Nanobody variants against a putative addiction module antidote protein

The target is a putative addiction module antidote protein from Alphaproteobacteria, possibly a single domain of it. All structures and effects on binding here are computed, not measured.

Target sequence: MTIELTRFDAATYLTQPEDQAQLLAAAVESGDPHIVAKAIGIVARAHGMTELARETGMKRQQLYRALGPDGNPTLETMLKVLPALGLRMRIEAAA

Starting nanobody: QVQLQESGGGLVQPGGSLRLSCAASGTTIRLPIMGWYRQAPGKERELVASITFSGRTKYAESVEGRFTISRDNVKNTLYLQMNSLKPEDTAMYYCRDFLTGSWGQGTQVTVSS

The two are predicted to dock like this:
Amino acid sequence: MTIELTRFDAATYLTQPEDQAQLLAAAVESGDPHIVAKAIGIVARAHGMTELARETGMKRQQLYRALGPDGNPTLETMLKVLPALGLRMRIEAAA
Amino acid sequence: QVQLQESGGGLVQPGGSLRLSCAASGTTIRLPIMGWYRQAPGKERELVASITFSGRTKYAESVEGRFTISRDNVKNTLYLQMNSLKPEDTAMYYCRDFLTGSWGQGTQVTVSS
């Protein structure tokens, strides 16, 4: 019997807002914009890419490119996308 | 820059138990979702169990009821308690951080009568 490989998509496991916020916080702390794009992409897929495009006024192709594995979303993209995902960005002093 | 180190593998008889550990180190990272994968000889790597930062878990059907994933967020350590081991559980077991995609180097589990 052949064991079928099941591809993991974190979006199916990260449906709770608390877990989504922790994912994004971890991504920002990494300092790597590609990790940030990946994290936002995971949350966006859990939300629904078509719905996100409608809510932000962005084209689906633009979202997939910005939030894909090599994405580097602009500040404008983040400011449009995060509120649509029910999230907000807060700035705190480091020390 | 998360580094993952697995330990706890070994040779065990069918019906036996092992506890795997995965220590995460590097910069301060919350580790929002972690998991254990396994790869048997000649097979593709498969997801065994996953756990979120808040403690939500999921298991592959083949291990549900026998394996327990857990984590210690203070120590940044991921665990896999494996009970009622079967020969088909023989594999290299890997820890993974799903955000960065980082893998550990693996720890061998061999279940042989």

Numbering runs sequentially along each chain, not by an antibody scheme. In CDR1, R30 reaches target Q22 and E29, P32 rests on target L23 and A26, and I33 on target Y13 and L14. In CDR2, T52 and S54 hydrogen-bond to target D19. In CDR3, F98 lies against target F8, and L99 sits among target L23, A26, A27, I35 and A39. This design is the first incumbent, the best so far, on which each variant is built.

Variant 1. The predicted effect of L99G+G101R on binding is strongly negative. No reliable pose emerges. Glycine removes the CDR3 leucine from its hydrophobic patch, while arginine brings positive charge near target K38. Either could be responsible, and neither is kept.

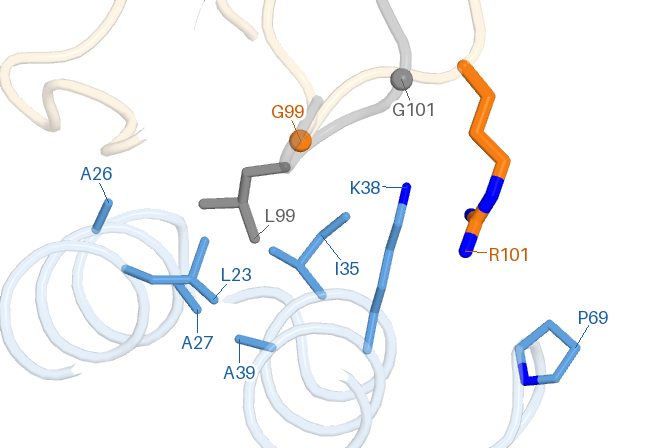
L99G+G101R laid onto the earlier pose near target L23, I35 and K38, with old side chains gray, new ones orange and target residues blue. In every panel, a dashed line is a polar contact in that particular model; the description keeps to bonds found in a majority of the models.

Variant 2. Following R56E+G101R, the modelled complex is less stable. In CDR2, E56 gains a hydrogen bond to target Q16 but lies close to target D19. R101 sits near target K38, which glycine only grazed. The two like-charge pairings plausibly outweigh the new bond, and the incumbent stays.

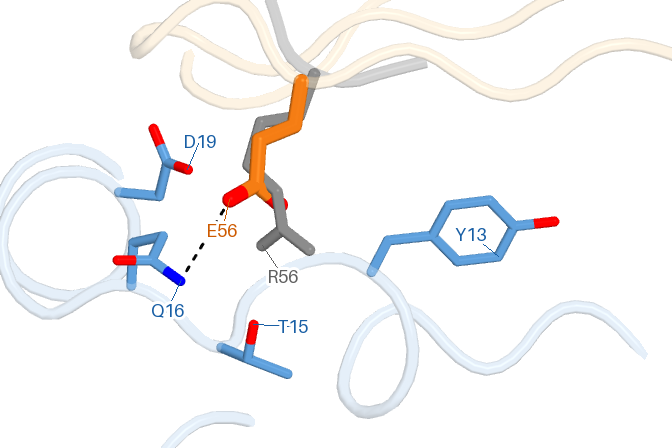
R56E beside target Q16 and D19.

Variant 3. R30K brings essentially no change in predicted affinity. Arginine packed against target Q22 and A25, hydrogen-bonded to Q22 and formed a salt bridge with target E29. Lysine makes only a backbone hydrogen bond to Q22, so the arginine's contacts seem to add little here. R30 remains.

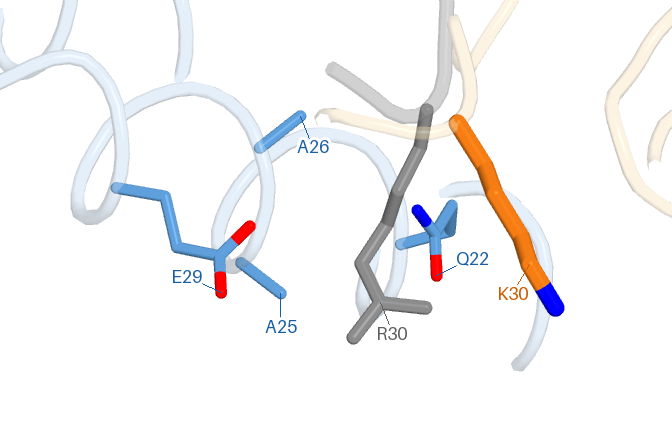
R30K with target Q22, A25 and E29.

Variant 4. With R30S+F98Y, predicted affinity improves over the incumbent. S30 gives up the salt bridge and makes a backbone hydrogen bond to target Q22. Y98 preserves the contacts with target F8 and K38 and also reaches target A10. Nearby, binder T28 gains a hydrogen bond to target E29. The broader aromatic contact may help, but credit cannot be divided. Both substitutions carry forward.

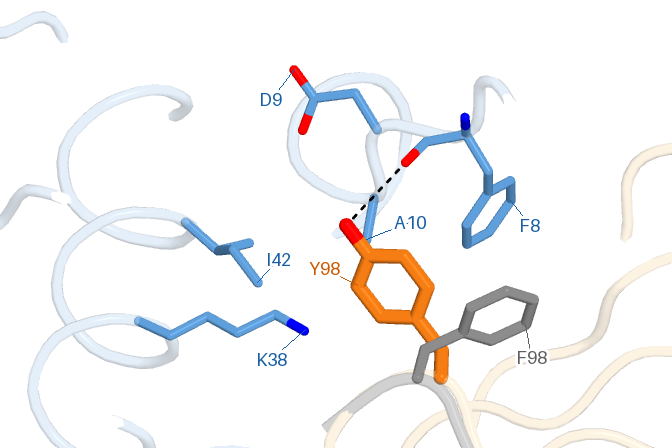
F98Y among target F8, A10 and K38.

Variant 5. The computed effect of S30P+P32L+R56S on binding is strongly negative, and the placement of the nanobody becomes uncertain. P32 had packed against target Q22, L23 and A26, whereas R56 only brushed the target. Removing one proline and adding another may distort CDR1. All three are dropped.

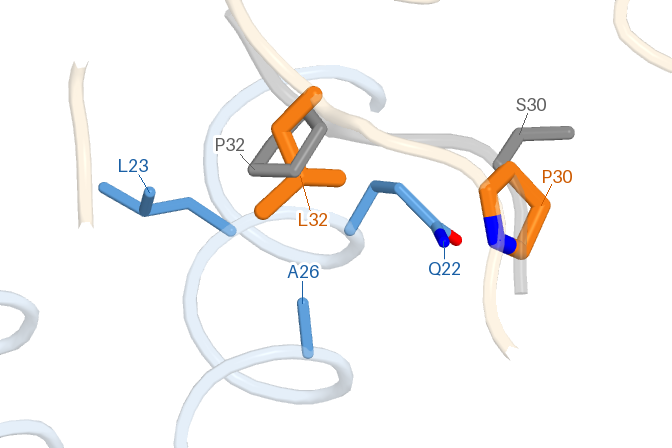
S30P+P32L near target Q22, L23 and A26.

Variant 6. Following P32Q+L99Q, the complex is predicted to be far less stable, with no trustworthy pose. Both original side chains touched target L23 and A26. Polar amides are probably a poor match for this nonpolar surface, where they would shed water with few hydrogen bonds in return. The incumbent holds.

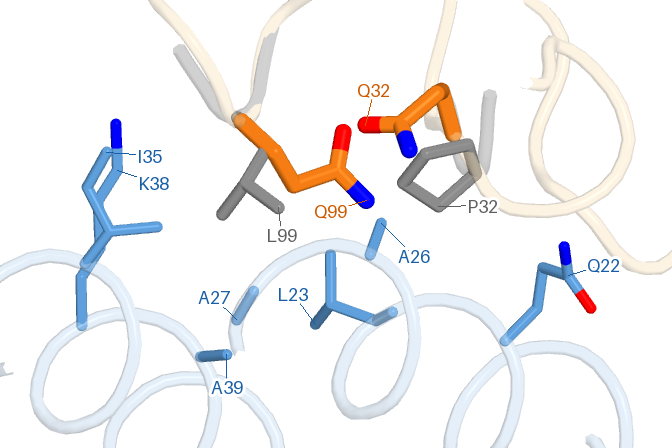
P32Q+L99Q laid onto the earlier pose, with target L23, A26 and I35.

Variant 7. T52S+S54N shows a loss in predicted affinity. S52 still hydrogen-bonds to target D19 but, lacking threonine's methyl, no longer packs against it or target Y13. N54 keeps the backbone bond to D19 while losing the side-chain bond and the contact with target E18. A looser fit around D19 is the likely cost, and the pair is discarded.

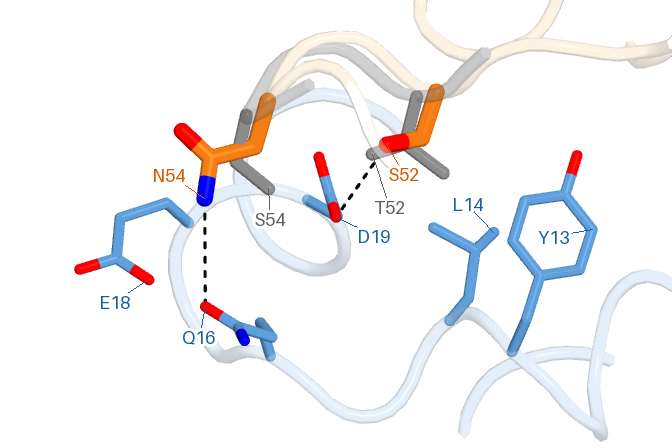
T52S+S54N with target Y13, E18 and D19.

Variant 8. With S54H, computed affinity falls below the incumbent's. Histidine retains serine's packing on target E18 and both hydrogen bonds to target D19, and binder I33 and S50 gain contact with target Y13. These contacts do not explain the loss. S54 stays.

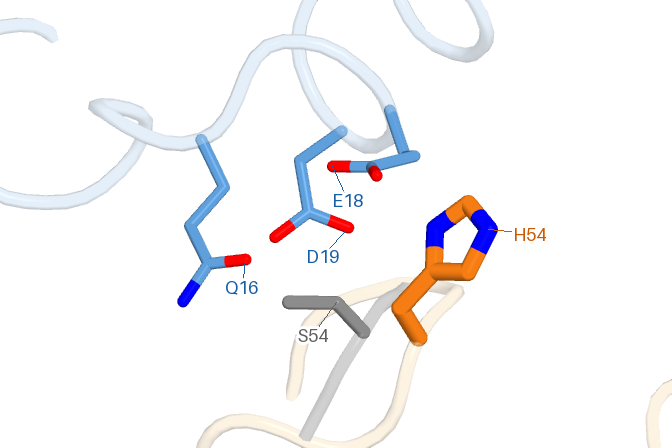
S54H beside target Q16, E18 and D19.

Variant 9. The predicted effect of T52V+F53N on binding is negative. Valine resembles threonine in shape but has no hydroxyl to offer target D19. N53 trades aromatic packing on target Q22 for a hydrogen bond and loses its backbone bond to D19. Binder R56 gains a salt bridge with D19, apparently too little compensation, and several CDR1 contacts disappear. Neither substitution is kept.

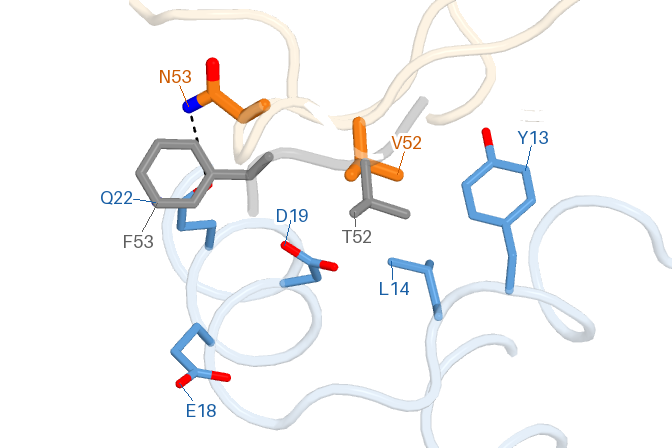
T52V+F53N with target D19 and Q22.

Variant 10. Following P32L+Y98L, the modelled complex is much less stable and has no dependable pose. Leucine replaces both the rigid proline against target L23 and the aromatic ring against target F8 and A10. Hydrophobicity alone seems insufficient at one or both sites. The incumbent is unchanged.

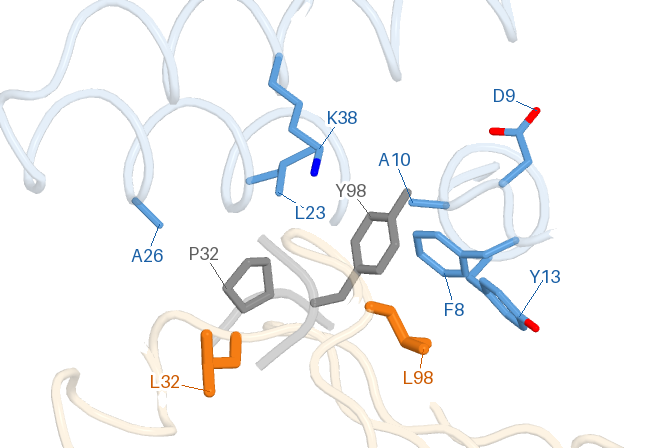
P32L+Y98L near target F8, A10, L23 and A26.

Variant 11. I29M+S54N+L99F gives a gain in predicted affinity. The pose shifts, and F99 leaves target A26 and A27, retains L23 and I35, and extends to K38, A39 and I42. In CDR1, M29 covers target A26 and A27, where isoleucine touched A25, A26 and E29. N54 hydrogen-bonds to target D19 and the E18 backbone, and binder R56 forms a salt bridge with E18. Fuller coverage of the hydrophobic patch is a plausible reason, especially as S54N also appeared in unfavorable variant 7, but no substitution is isolated. All three enter the incumbent.

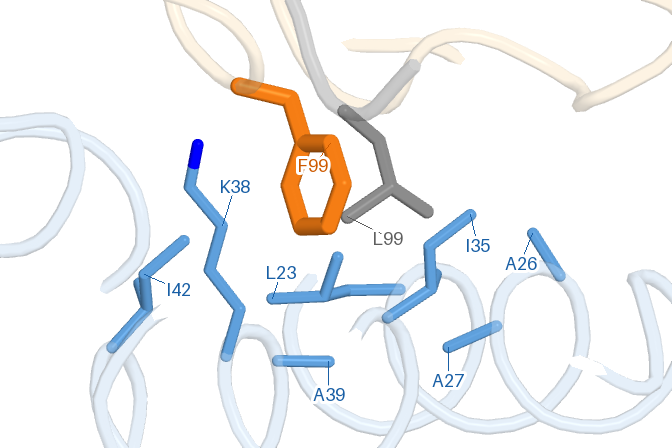
L99F among target L23, I35, K38, A39 and I42.

Variant 12. With S30W+P32I, predicted affinity drops far below the incumbent's, and the pose is unresolved. S30 had bonded to target Q22 through its backbone, and P32 now lay against target L14 and L23. Bulky tryptophan or the loss of proline may disrupt the fit of CDR1. Both are set aside.

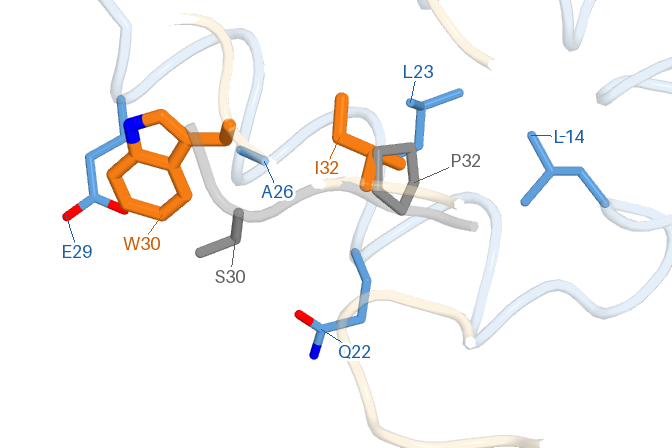
S30W+P32I near target L14, Q22 and L23.

Variant 13. The computed effect of R96E on binding is negative. This CDR3 arginine packed against target F8, whereas glutamate forms a salt bridge with target R7. The pose moves, costing binder S30 its bond to target Q22 and binder I33 its contact with target Y13. The new charge pair apparently does not repay the rearrangement, so R96 remains.

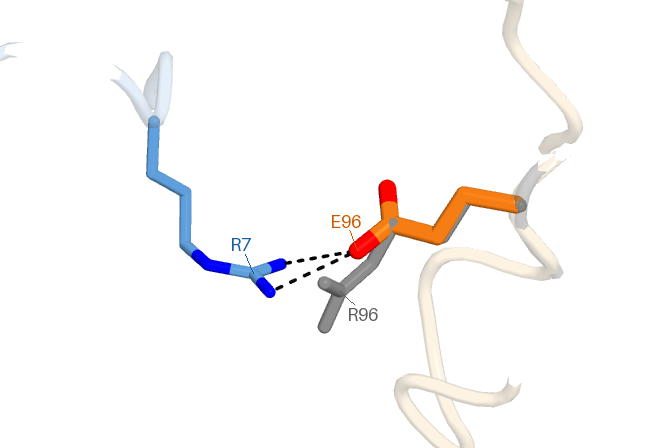
R96E beside target R7, with the old binder laid onto the new pose.

Variant 14. Following S30K, the predicted complex is more stable. Lysine keeps the backbone hydrogen bond to target Q22 and adds a salt bridge with target E29. Framework Y37 and R45 also gain hydrogen bonds to target R7. Lysine made no such bridge in variant 3, so its benefit probably depends on the surrounding substitutions and pose. This becomes the incumbent.

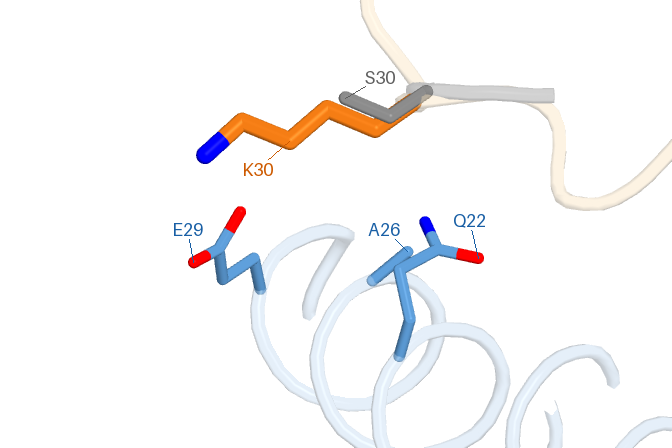
S30K with target Q22, A26 and E29.

Variant 15. I33L leaves computed affinity about the same. Leucine packs against target Y13 and L14, as isoleucine did, and also touches target A10. The site seems to accept either branched hydrophobic side chain. I33 is retained.

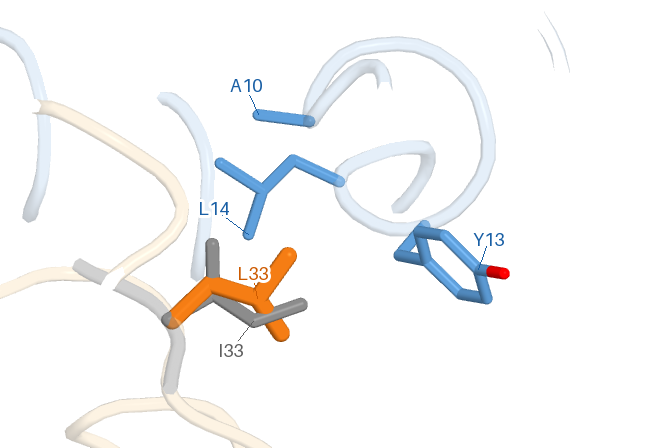
I33L with target A10, Y13 and L14.

Variant 16. With M29I+K58N, predicted affinity falls well below the incumbent's. Methionine reached target A26, A27 and I35, while the shorter isoleucine touches only target A26 and S30. In CDR2, N58 packs against target Y13 as lysine did. The hydrogen bonds from binder Y37 and R45 to target R7 vanish. Lost reach at position 29 may contribute, though K58N could share the responsibility. Neither is adopted.

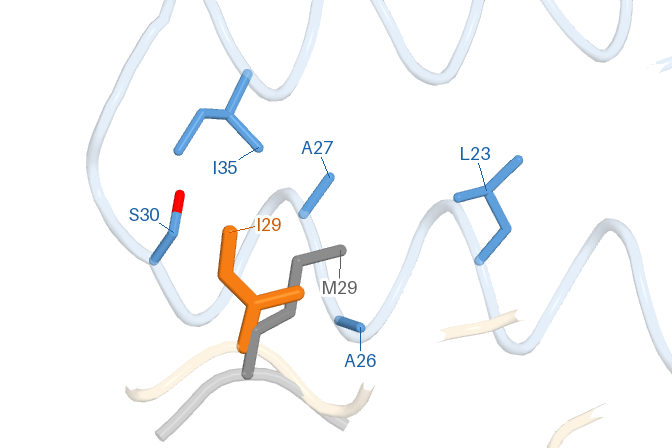
M29I near target A26, A27, S30 and I35.

The best design overall is variant 14, which differs from the start by I29M+R30K+S54N+F98Y+L99F. Its modelled interface is confident, and its predicted binding is far better than that of the starting nanobody.

Final sequence: QVQLQESGGGLVQPGGSLRLSCAASGTTMKLPIMGWYRQAPGKERELVASITFNGRTKYAESVEGRFTISRDNVKNTLYLQMNSLKPEDTAMYYCRDYFTGSWGQGTQVTVSS

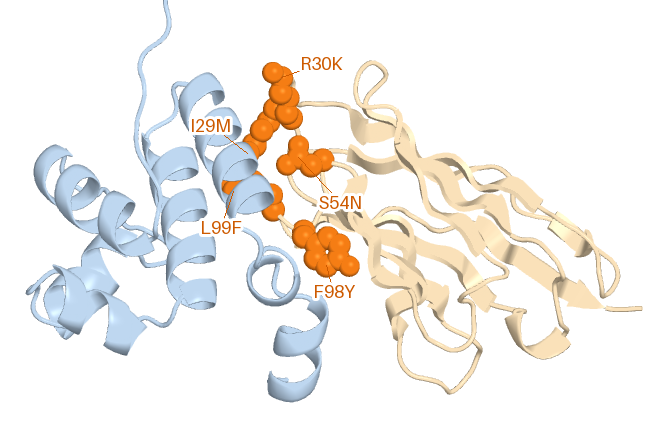
The final complex, with the target pale blue, the binder pale orange and side chains that differ from the start as orange spheres.

The predictions favor a binder that covers two hydrophobic areas of this target. One, formed by target L23, A26, A27, I35, A39 and I42, suits a large nonpolar residue at binder position 99 with a long, flexible one at 29. The other, around target F8, A10, Y13 and L14, suits tyrosine at 98, isoleucine or leucine at 33, and R96 against F8. Proline at 32 lies between them, and every variant replacing it loses a reliable pose, although each carries other substitutions too.

At the polar margins, the models favor threonine at binder position 52 and a compact hydrogen-bond donor at 54 for target D19, phenylalanine at 53 against target Q22, and arginine at 56 near target E18 and D19. In the final pose, lysine at 30 suits target E29. The predictions argue against glycine or glutamine at 99, histidine at 54, glutamate at 96, and like charges beside target D19 or K38, with the evidence firmest for the substitutions tried alone.